Scientist: A tryptophan, flanked by tyrosine and glutamine on a strand, marks this site on a Streptomyces lasso peptide biosynthesis chaperone of the PqqD family. The binder is a nanobody, numbered sequentially rather than by an antibody scheme.

The target is: MRFALPPHVTNTETEHGAVLLNEKTGRYWQANDAGARVLRCLLDGGTAETAAAALRPGDPKAYERALRDVRAMIDGLRDAGLVIS

The starting nanobody is: QVQLVETGGGLVQPGGSLRLSCTASGFTFSDYPMYWVRQAPGKGLEWLSGISSSGSRSSYARSVKGRFTISRDNAKNTLYLQMNSLQPDDTAVYFCVKSRRISSGLDALDYWGQGTQVTVSS

Here is the predicted structure of the unmutated complex.
Amino acid sequence: MRFALPPHVTNTETEHGAVLLNEKTGRYWQANDAGARVLRCLLDGGTAETAAAALRPGDPKAYERALRDVRAMIDGLRDAGLVIS
Amino acid sequence: QVQLVETGGGLVQPGGSLRLSCTASGFTFSDYPMYWVRQAPGKGLEWLSGISSSGSRSSYARSVKGRFTISRDNAKNTLYLQMNSLQPDDTAVYFCVKSRRISSGLDALDYWGQGTQVTVSS
């Protein structure tokens, strides 16, 4: 599974995350530091599992929480029309 | 409906200070984290600072850390940005922003104020 931004969605990285803009609707979203790392991982060909592992290396309980959070974020991104997969 | 009204912008000399205020209405202010974002002429958005709903945690962009202080008064539904040691590069429109959590790590920037202009010039 590979994620991409739709043509009308821009992703601008900031010092503490990223800002996403839908140029058709004029709506913005902000990803915090962790969310921006997840998004970058997914856009680079990663999976929910690889993104969660990168956030919480070496801690199985933290990994399970991170994986749930990453999957919820993916659902949020799709529901908002911010990614194609 | 949600309204965010920024005040306190203006013209200031380099090294000067300004305090921005944002009065919020139309939602339970104390339930939401709040943010300051700026846009310099011809530039993209720059996230500056965020504050938790209770005001107990704050974060800052490296470019403003140590010079700017975010705070909130939940009894007055007001967000503040104290800006010290202002320089010409701080010239921008400053926006008060309410977010809505979509998921851990992702917020929708649902509502923006009109913005207040800050100009730092001799």
């Amino acid at each position: 599974m590979r994620f991409a931004l739709p043509p009308h969605v821009t992703n601008t990285e900031t010092e503490h995350g990223a800002v996403l803009l839908n140029e058709k609707t004029g709506r913005y979203w902000q990803a915090n530091d962790a969310g921006a790392r997840v998004l970058r991982c997914l856009l680079d060909g990663g999976t929910a599992e690889t993104a969660a592992a990168a956030l919480r290396p070496g801690d199985p309980k933290a990994y399970e929480r991170a994986l749930r959070d990453v999957r919820a974020m993916i659902d949020g991104l799709r529901d908002a029309g911010l990614v194609i997969s | 409906q949600v309204q965010l009204v920024e005040t306190g912008g203006g013209l200031v000399q380099p090294g000067g200070s300004l305090r921005l205020s944002c009065t919020a209405s139309g939602f339970t202010f104390s339930d939401y984290p709040m943010y300051w974002v700026r846009q310099a002429p011809g530039k993209g958005l720059e996230w500056l600072s965020g504050i938790s709903s209770s005001g107990s945690r704050s974060s800052y962009a490296r470019s403003v850390k140590g010079r700017f202080t975010i705070s909130r008064d939940n009894a007055k539904n007001t967000l503040y940005l104290q800006m010290n040691s202002l320089q010409p590069d701080d010239t921008a429109v400053y926006f008060c922003v309410k977010s809505r959590r979509i998921s851990s790590g992702l917020d929708a920037l649902d509502y923006w104020g009109q913005g207040t202009q800050v100009t730092v010039s001799s």

How do they meet?

Colleague: The structures and binding effects here are all computed predictions, not experimental measurements. The binder's CDR3 runs along that strand, making backbone hydrogen bonds to target Y28, Q30 and N32, while its A108 rests on target W29. Framework residues L45 and W112 lie against target Y28.

Scientist: What happens with L106W and D110Y, both in CDR3?

Colleague: The design ranks far worse than the start, our reference. Binder L106 originally nestles against target A31, M73 and L77, and D110 forms a salt bridge with target R27. The edited binder cannot be placed reliably, so its contacts cannot tell us which edit matters.

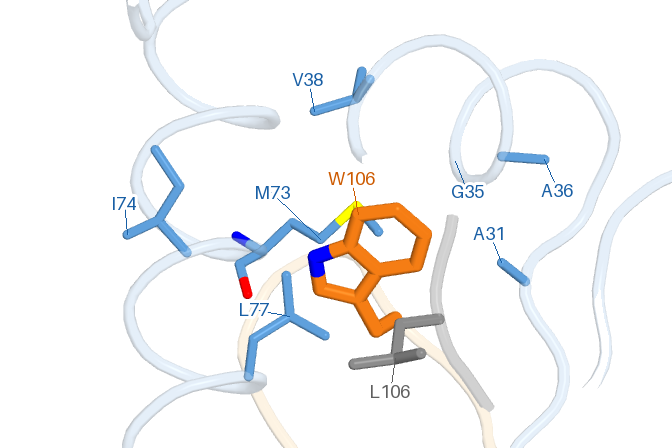
L106W is overlaid on the earlier pose near target A31, M73 and L77, with the old side chain gray, the new one orange and target residues blue. Dashes in these pictures mark polar contacts in a single prediction; the text counts only contacts that most of the models share.

Scientist: And L106W alone?

Colleague: It also ranks far worse, again without a dependable pose. The tryptophan is enough to do the damage, perhaps because its rigid rings fit poorly where leucine meets the hydrophobic patch.

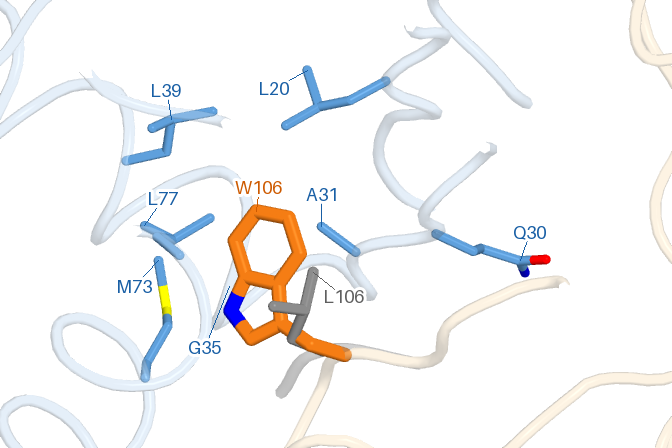
L106W is shown with target A31, M73 and L77.

Scientist: What about G105Y, one position earlier?

Colleague: This edit is predicted to strengthen binding and becomes the reference. Glycine offers only a backbone hydrogen bond to target N32. Tyrosine keeps it and packs against target N32, A34, G35, V38, L55, D69, V70 and M73, probably filling a vacant, largely nonpolar pocket between helices. Elsewhere, binder R57 gains contact with target H16 and a salt bridge to D33.

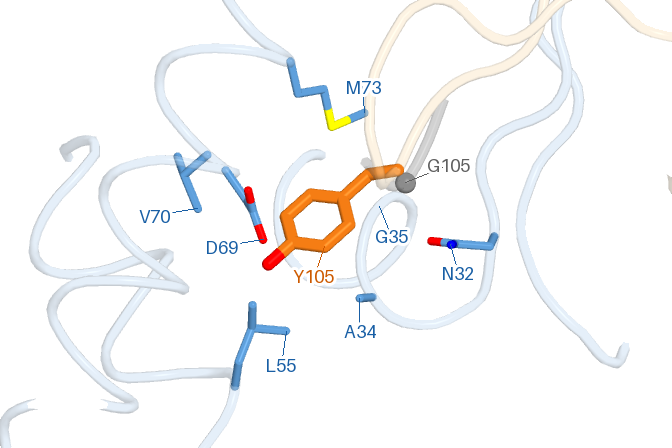
G105Y appears among target N32, A34, L55, V70 and M73.

Scientist: Suppose R57M in CDR2 comes with Y105R?

Colleague: That design ranks far worse. Methionine still touches target H16 but cannot pair with D33. Arginine at 105 gains a salt bridge to target D69 yet gives up V38, L55 and V70. Either loss could matter, and this pair cannot separate them.

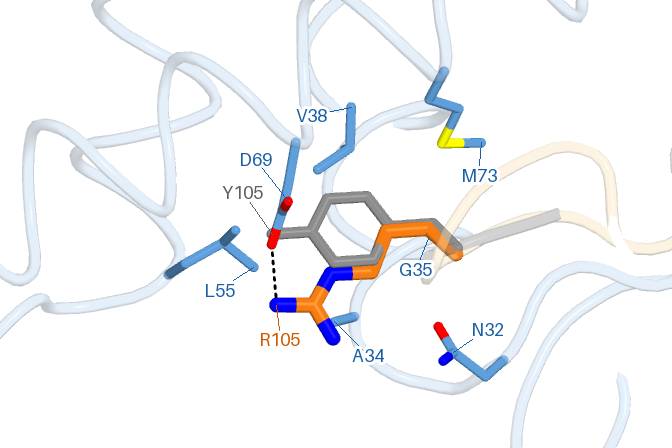
Y105R is shown beside target V38, L55, D69 and M73.

Scientist: How do S103G and Y105F fare together?

Colleague: They are predicted to weaken binding. Phenylalanine preserves nearly all of tyrosine's packing, except against target N32, while glycine loses the contact that binder S103 makes with target A72. With both changed, the cost cannot be assigned to tyrosine's missing hydroxyl.

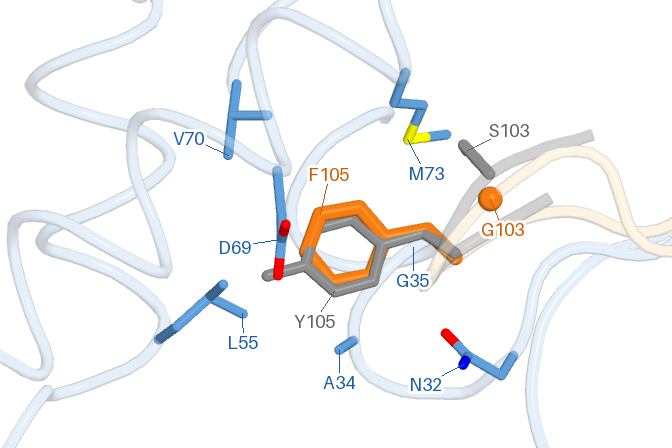
Y105F and S103G are drawn with target N32, L55, D69 and M73.

Scientist: What does Y105N do?

Colleague: It ranks worse than the reference. Asparagine adds a hydrogen bond to target N32, but its packing extends only to N32 and G35. A polar bond at the pocket's mouth apparently cannot replace a ring inside it.

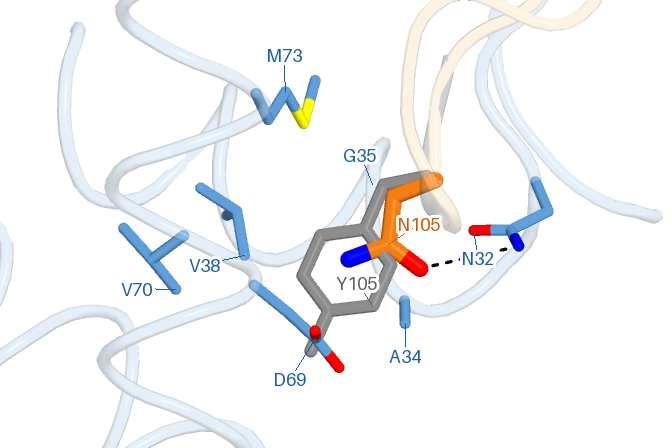
Y105N appears near target N32, G35, V38 and M73.

Scientist: Back in CDR2, what about R57G?

Colleague: The edit is predicted to diminish binding. Arginine lies against target H16 and pairs with D33, whereas glycine makes no lasting contact. Losing that charge pair is a likely cause, though binder W47 also loses its hold on target Y28.

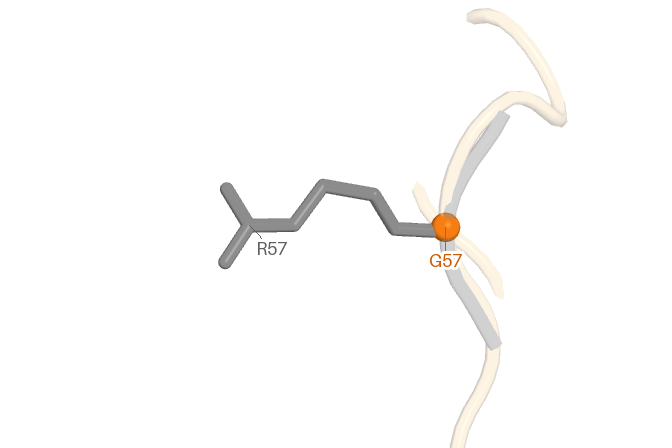
R57G is shown with the old binder overlaid on the new pose and no target residue near enough to draw.

Scientist: And nearby S59T?

Colleague: Threonine ranks worse. Serine hydrogen-bonds to the backbone of target H16, while threonine merely rests against that residue. Binder Y60 also loses its hydrogen bond to target E15, suggesting that the extra methyl group disturbs a close polar fit along this loop.

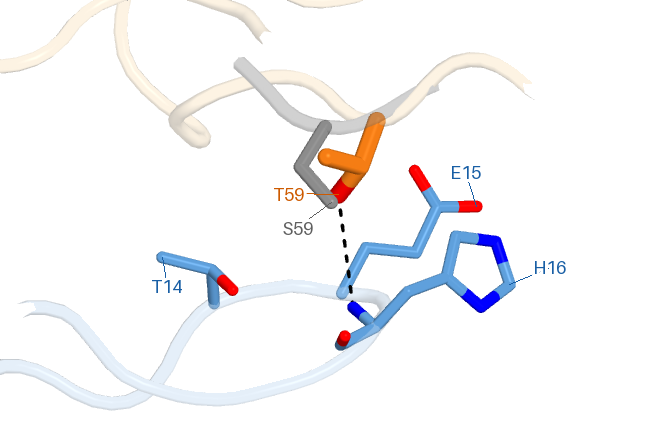
S59T is drawn beside target T14, E15 and H16.

Scientist: How does Y105P compare?

Colleague: It is predicted to weaken binding. Proline retains the backbone bond to target N32 but none of tyrosine's packing, and the salt bridge from binder R57 to target D33 disappears. The emptied pocket plausibly accounts for much of the decline.

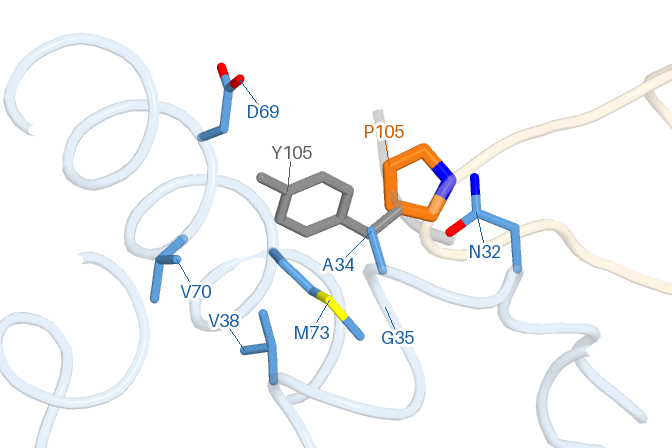
Y105P is shown with target N32, V38, V70 and M73.

Scientist: What about S104P with L109F in CDR3?

Colleague: The pair ranks worse. Proline keeps serine's contacts with target N32 and D69. Phenylalanine holds on to target Y28 and Q30 but loses leucine's contact with W29. That loss or a stiffened loop could be responsible, and neither edit is isolated.

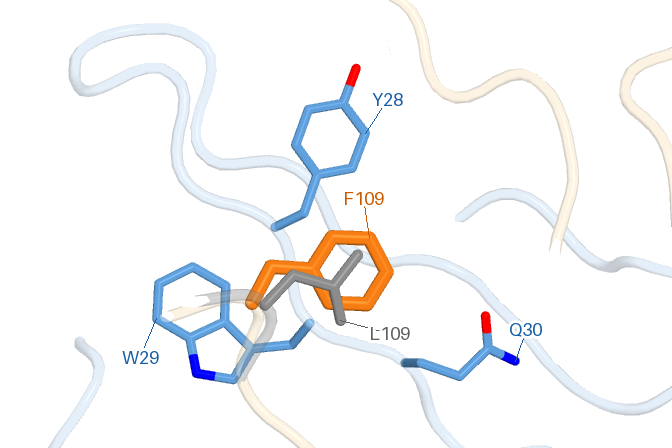
L109F appears alongside target Y28, W29 and Q30.

Scientist: And R57G combined with A108K?

Colleague: Together they are predicted to diminish binding. Glycine again gives up target H16 and D33. Lysine touches target W29, as alanine does, but brings positive charge near target R27, whose salt bridge to binder D110 is lost. Repulsion is plausible, although R57G already ranks worse alone.

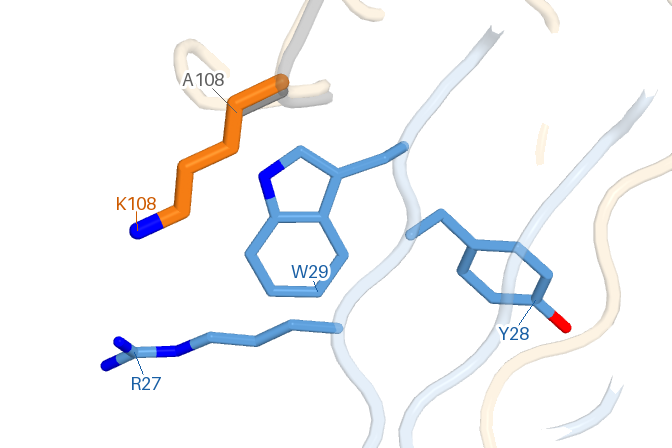
A108K is drawn with target R27, Y28 and W29.

Scientist: What does Y105R do by itself?

Colleague: It is predicted to weaken binding greatly, even with binder R57 intact. Arginine again trades tyrosine's contacts with target V38, L55 and V70 for a salt bridge to D69. The pocket seems to need nonpolar filling more than a partner for its nearby charge.

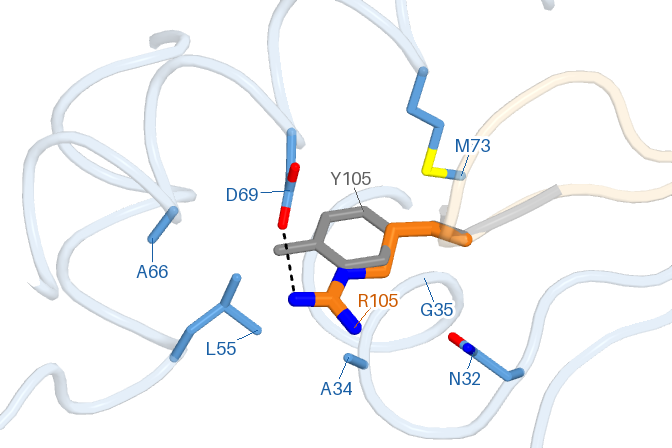
Y105R appears among target A34, L55, D69 and M73.

Scientist: How about S58A in CDR2 with D107S in CDR3?

Colleague: This design ranks better and becomes the reference, with Y105 retained. Position 58 still only grazes target E15 and H16, and 107 keeps its backbone bond to target Q30. Binder Y35 gains a hydrogen bond to that glutamine, and L106 exchanges target A31 for G76. The edited residues' own contacts do not explain the gain, and neither edit can take sole credit.

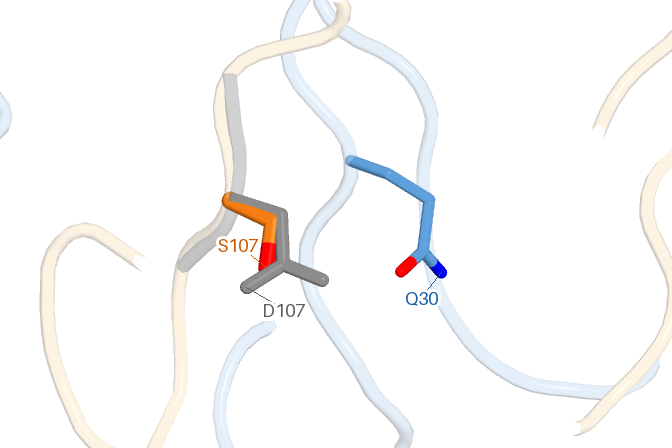
D107S is shown next to target Q30.

Scientist: From there, what does A58V change?

Colleague: The ranking is about the same, so the reference keeps alanine. Both side chains scarcely reach target E15 and H16, which suggests that a little extra bulk matters little here.

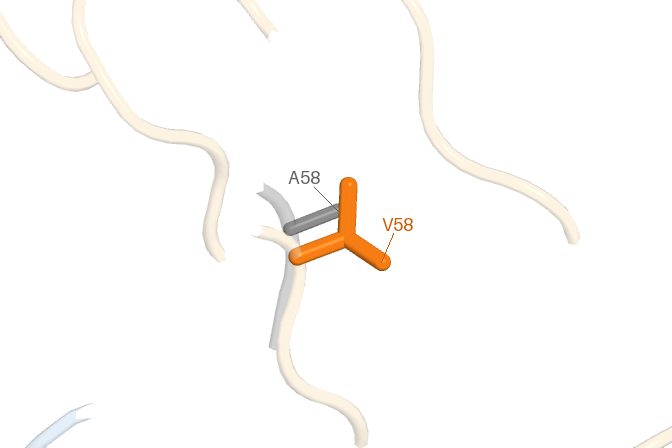
A58V is shown with no target residue close enough to draw.

Scientist: And L109M?

Colleague: Methionine ranks worse. It keeps the backbone bond and packing with target Y28 but loses W29, as phenylalanine does. Leucine's branched shape may be better suited to touching both aromatic residues.

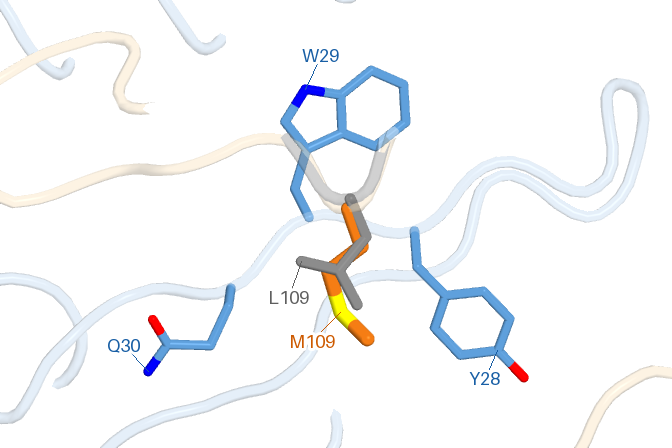
L109M is drawn against target Y28, W29 and Q30.

Scientist: What happens with S103G alone?

Colleague: It is predicted to diminish binding. Serine's contact with target A72 vanishes, and glycine may also loosen the loop. This edit could therefore explain some or all of the earlier decline when paired with Y105F.

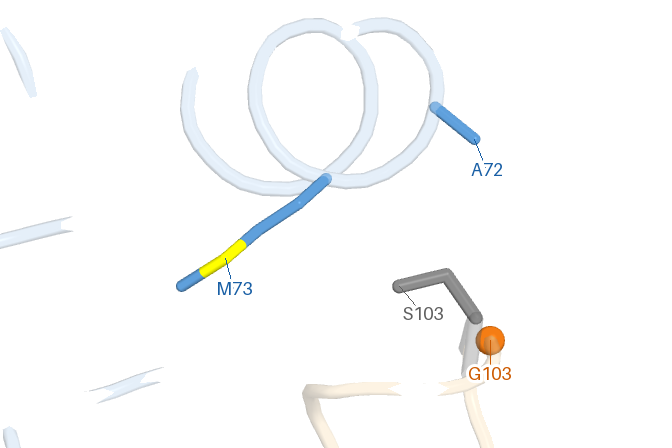
S103G appears near target A72 and M73.

Scientist: What about S103L together with L106Y?

Colleague: That design ranks far worse. In the reference, binder S103 touches target A72, and L106 sits against target W29, G76 and L77. No trustworthy pose emerges with the larger side chains, so crowding is only a guess, and the blame cannot be divided.

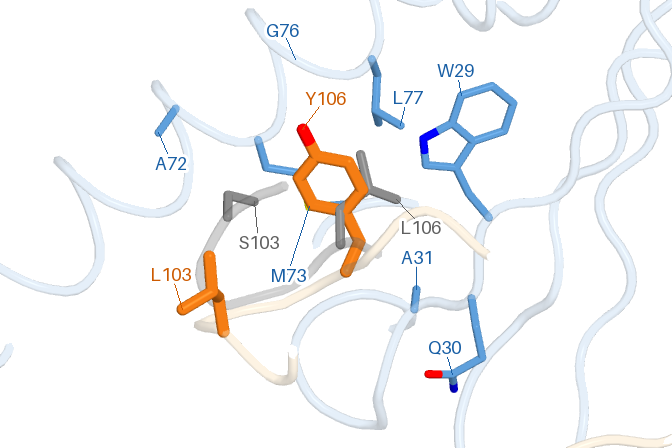
L106Y and S103L are shown with target W29, A72, G76 and L77.

Scientist: And L106W on this reference?

Colleague: It ranks worse. Here tryptophan can be placed, keeping leucine's partners and adding target A31, M73 and L82. However, binder S103 loses target A72, binder A108 loses target W29, and binder R57 loses its hydrogen bond to target H16. The bulky rings appear to fit only at the expense of other contacts.

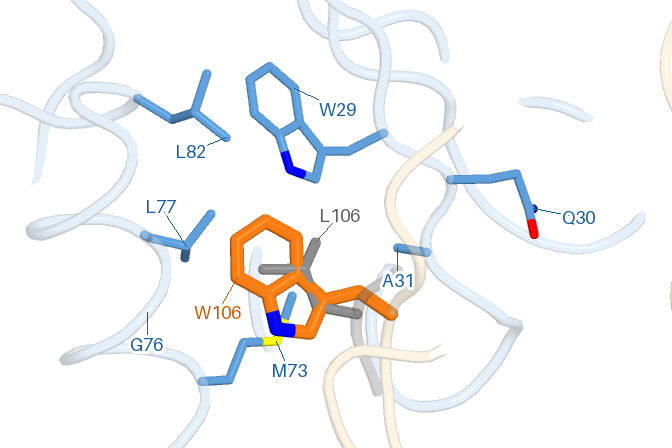
L106W is drawn among target W29, A31, M73, L77 and L82.

Scientist: Which design ranks best overall?

Colleague: The one carrying S58A, G105Y and D107S, which ranks far better than the start and has a confidently predicted interface.

Its sequence is: QVQLVETGGGLVQPGGSLRLSCTASGFTFSDYPMYWVRQAPGKGLEWLSGISSSGSRASYARSVKGRFTISRDNAKNTLYLQMNSLQPDDTAVYFCVKSRRISSYLSALDYWGQGTQVTVSS

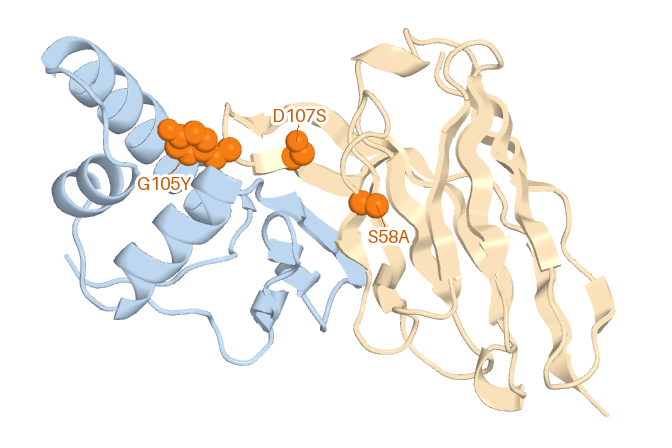
The whole final complex shows the target in pale blue and the binder in pale orange, with side chains that differ from the start as orange spheres.

Scientist: So what does this target want from a binder?

Colleague: The predictions favor a CDR3 whose backbone pairs with target Y28, Q30 and N32 while an aromatic ring at binder 105, with tyrosine best supported, fills the pocket between the helices. They favor leucine at 106 and 109, both against target W29, and serine at 103 beside target A72. The best design also keeps a small A108 and an acidic D110 near target R27, and carries A58 and S107 as a pair. In CDR2, arginine at 57 suits target D33, and serine at 59 suits the backbone of target H16.

They disfavor arginine, asparagine or proline at binder 105, bulky aromatics at 106, methionine at 109, threonine at 59, and glycine at 57 or 103. In these models, a new salt bridge or a larger side chain does not pay when it costs the packing already in place.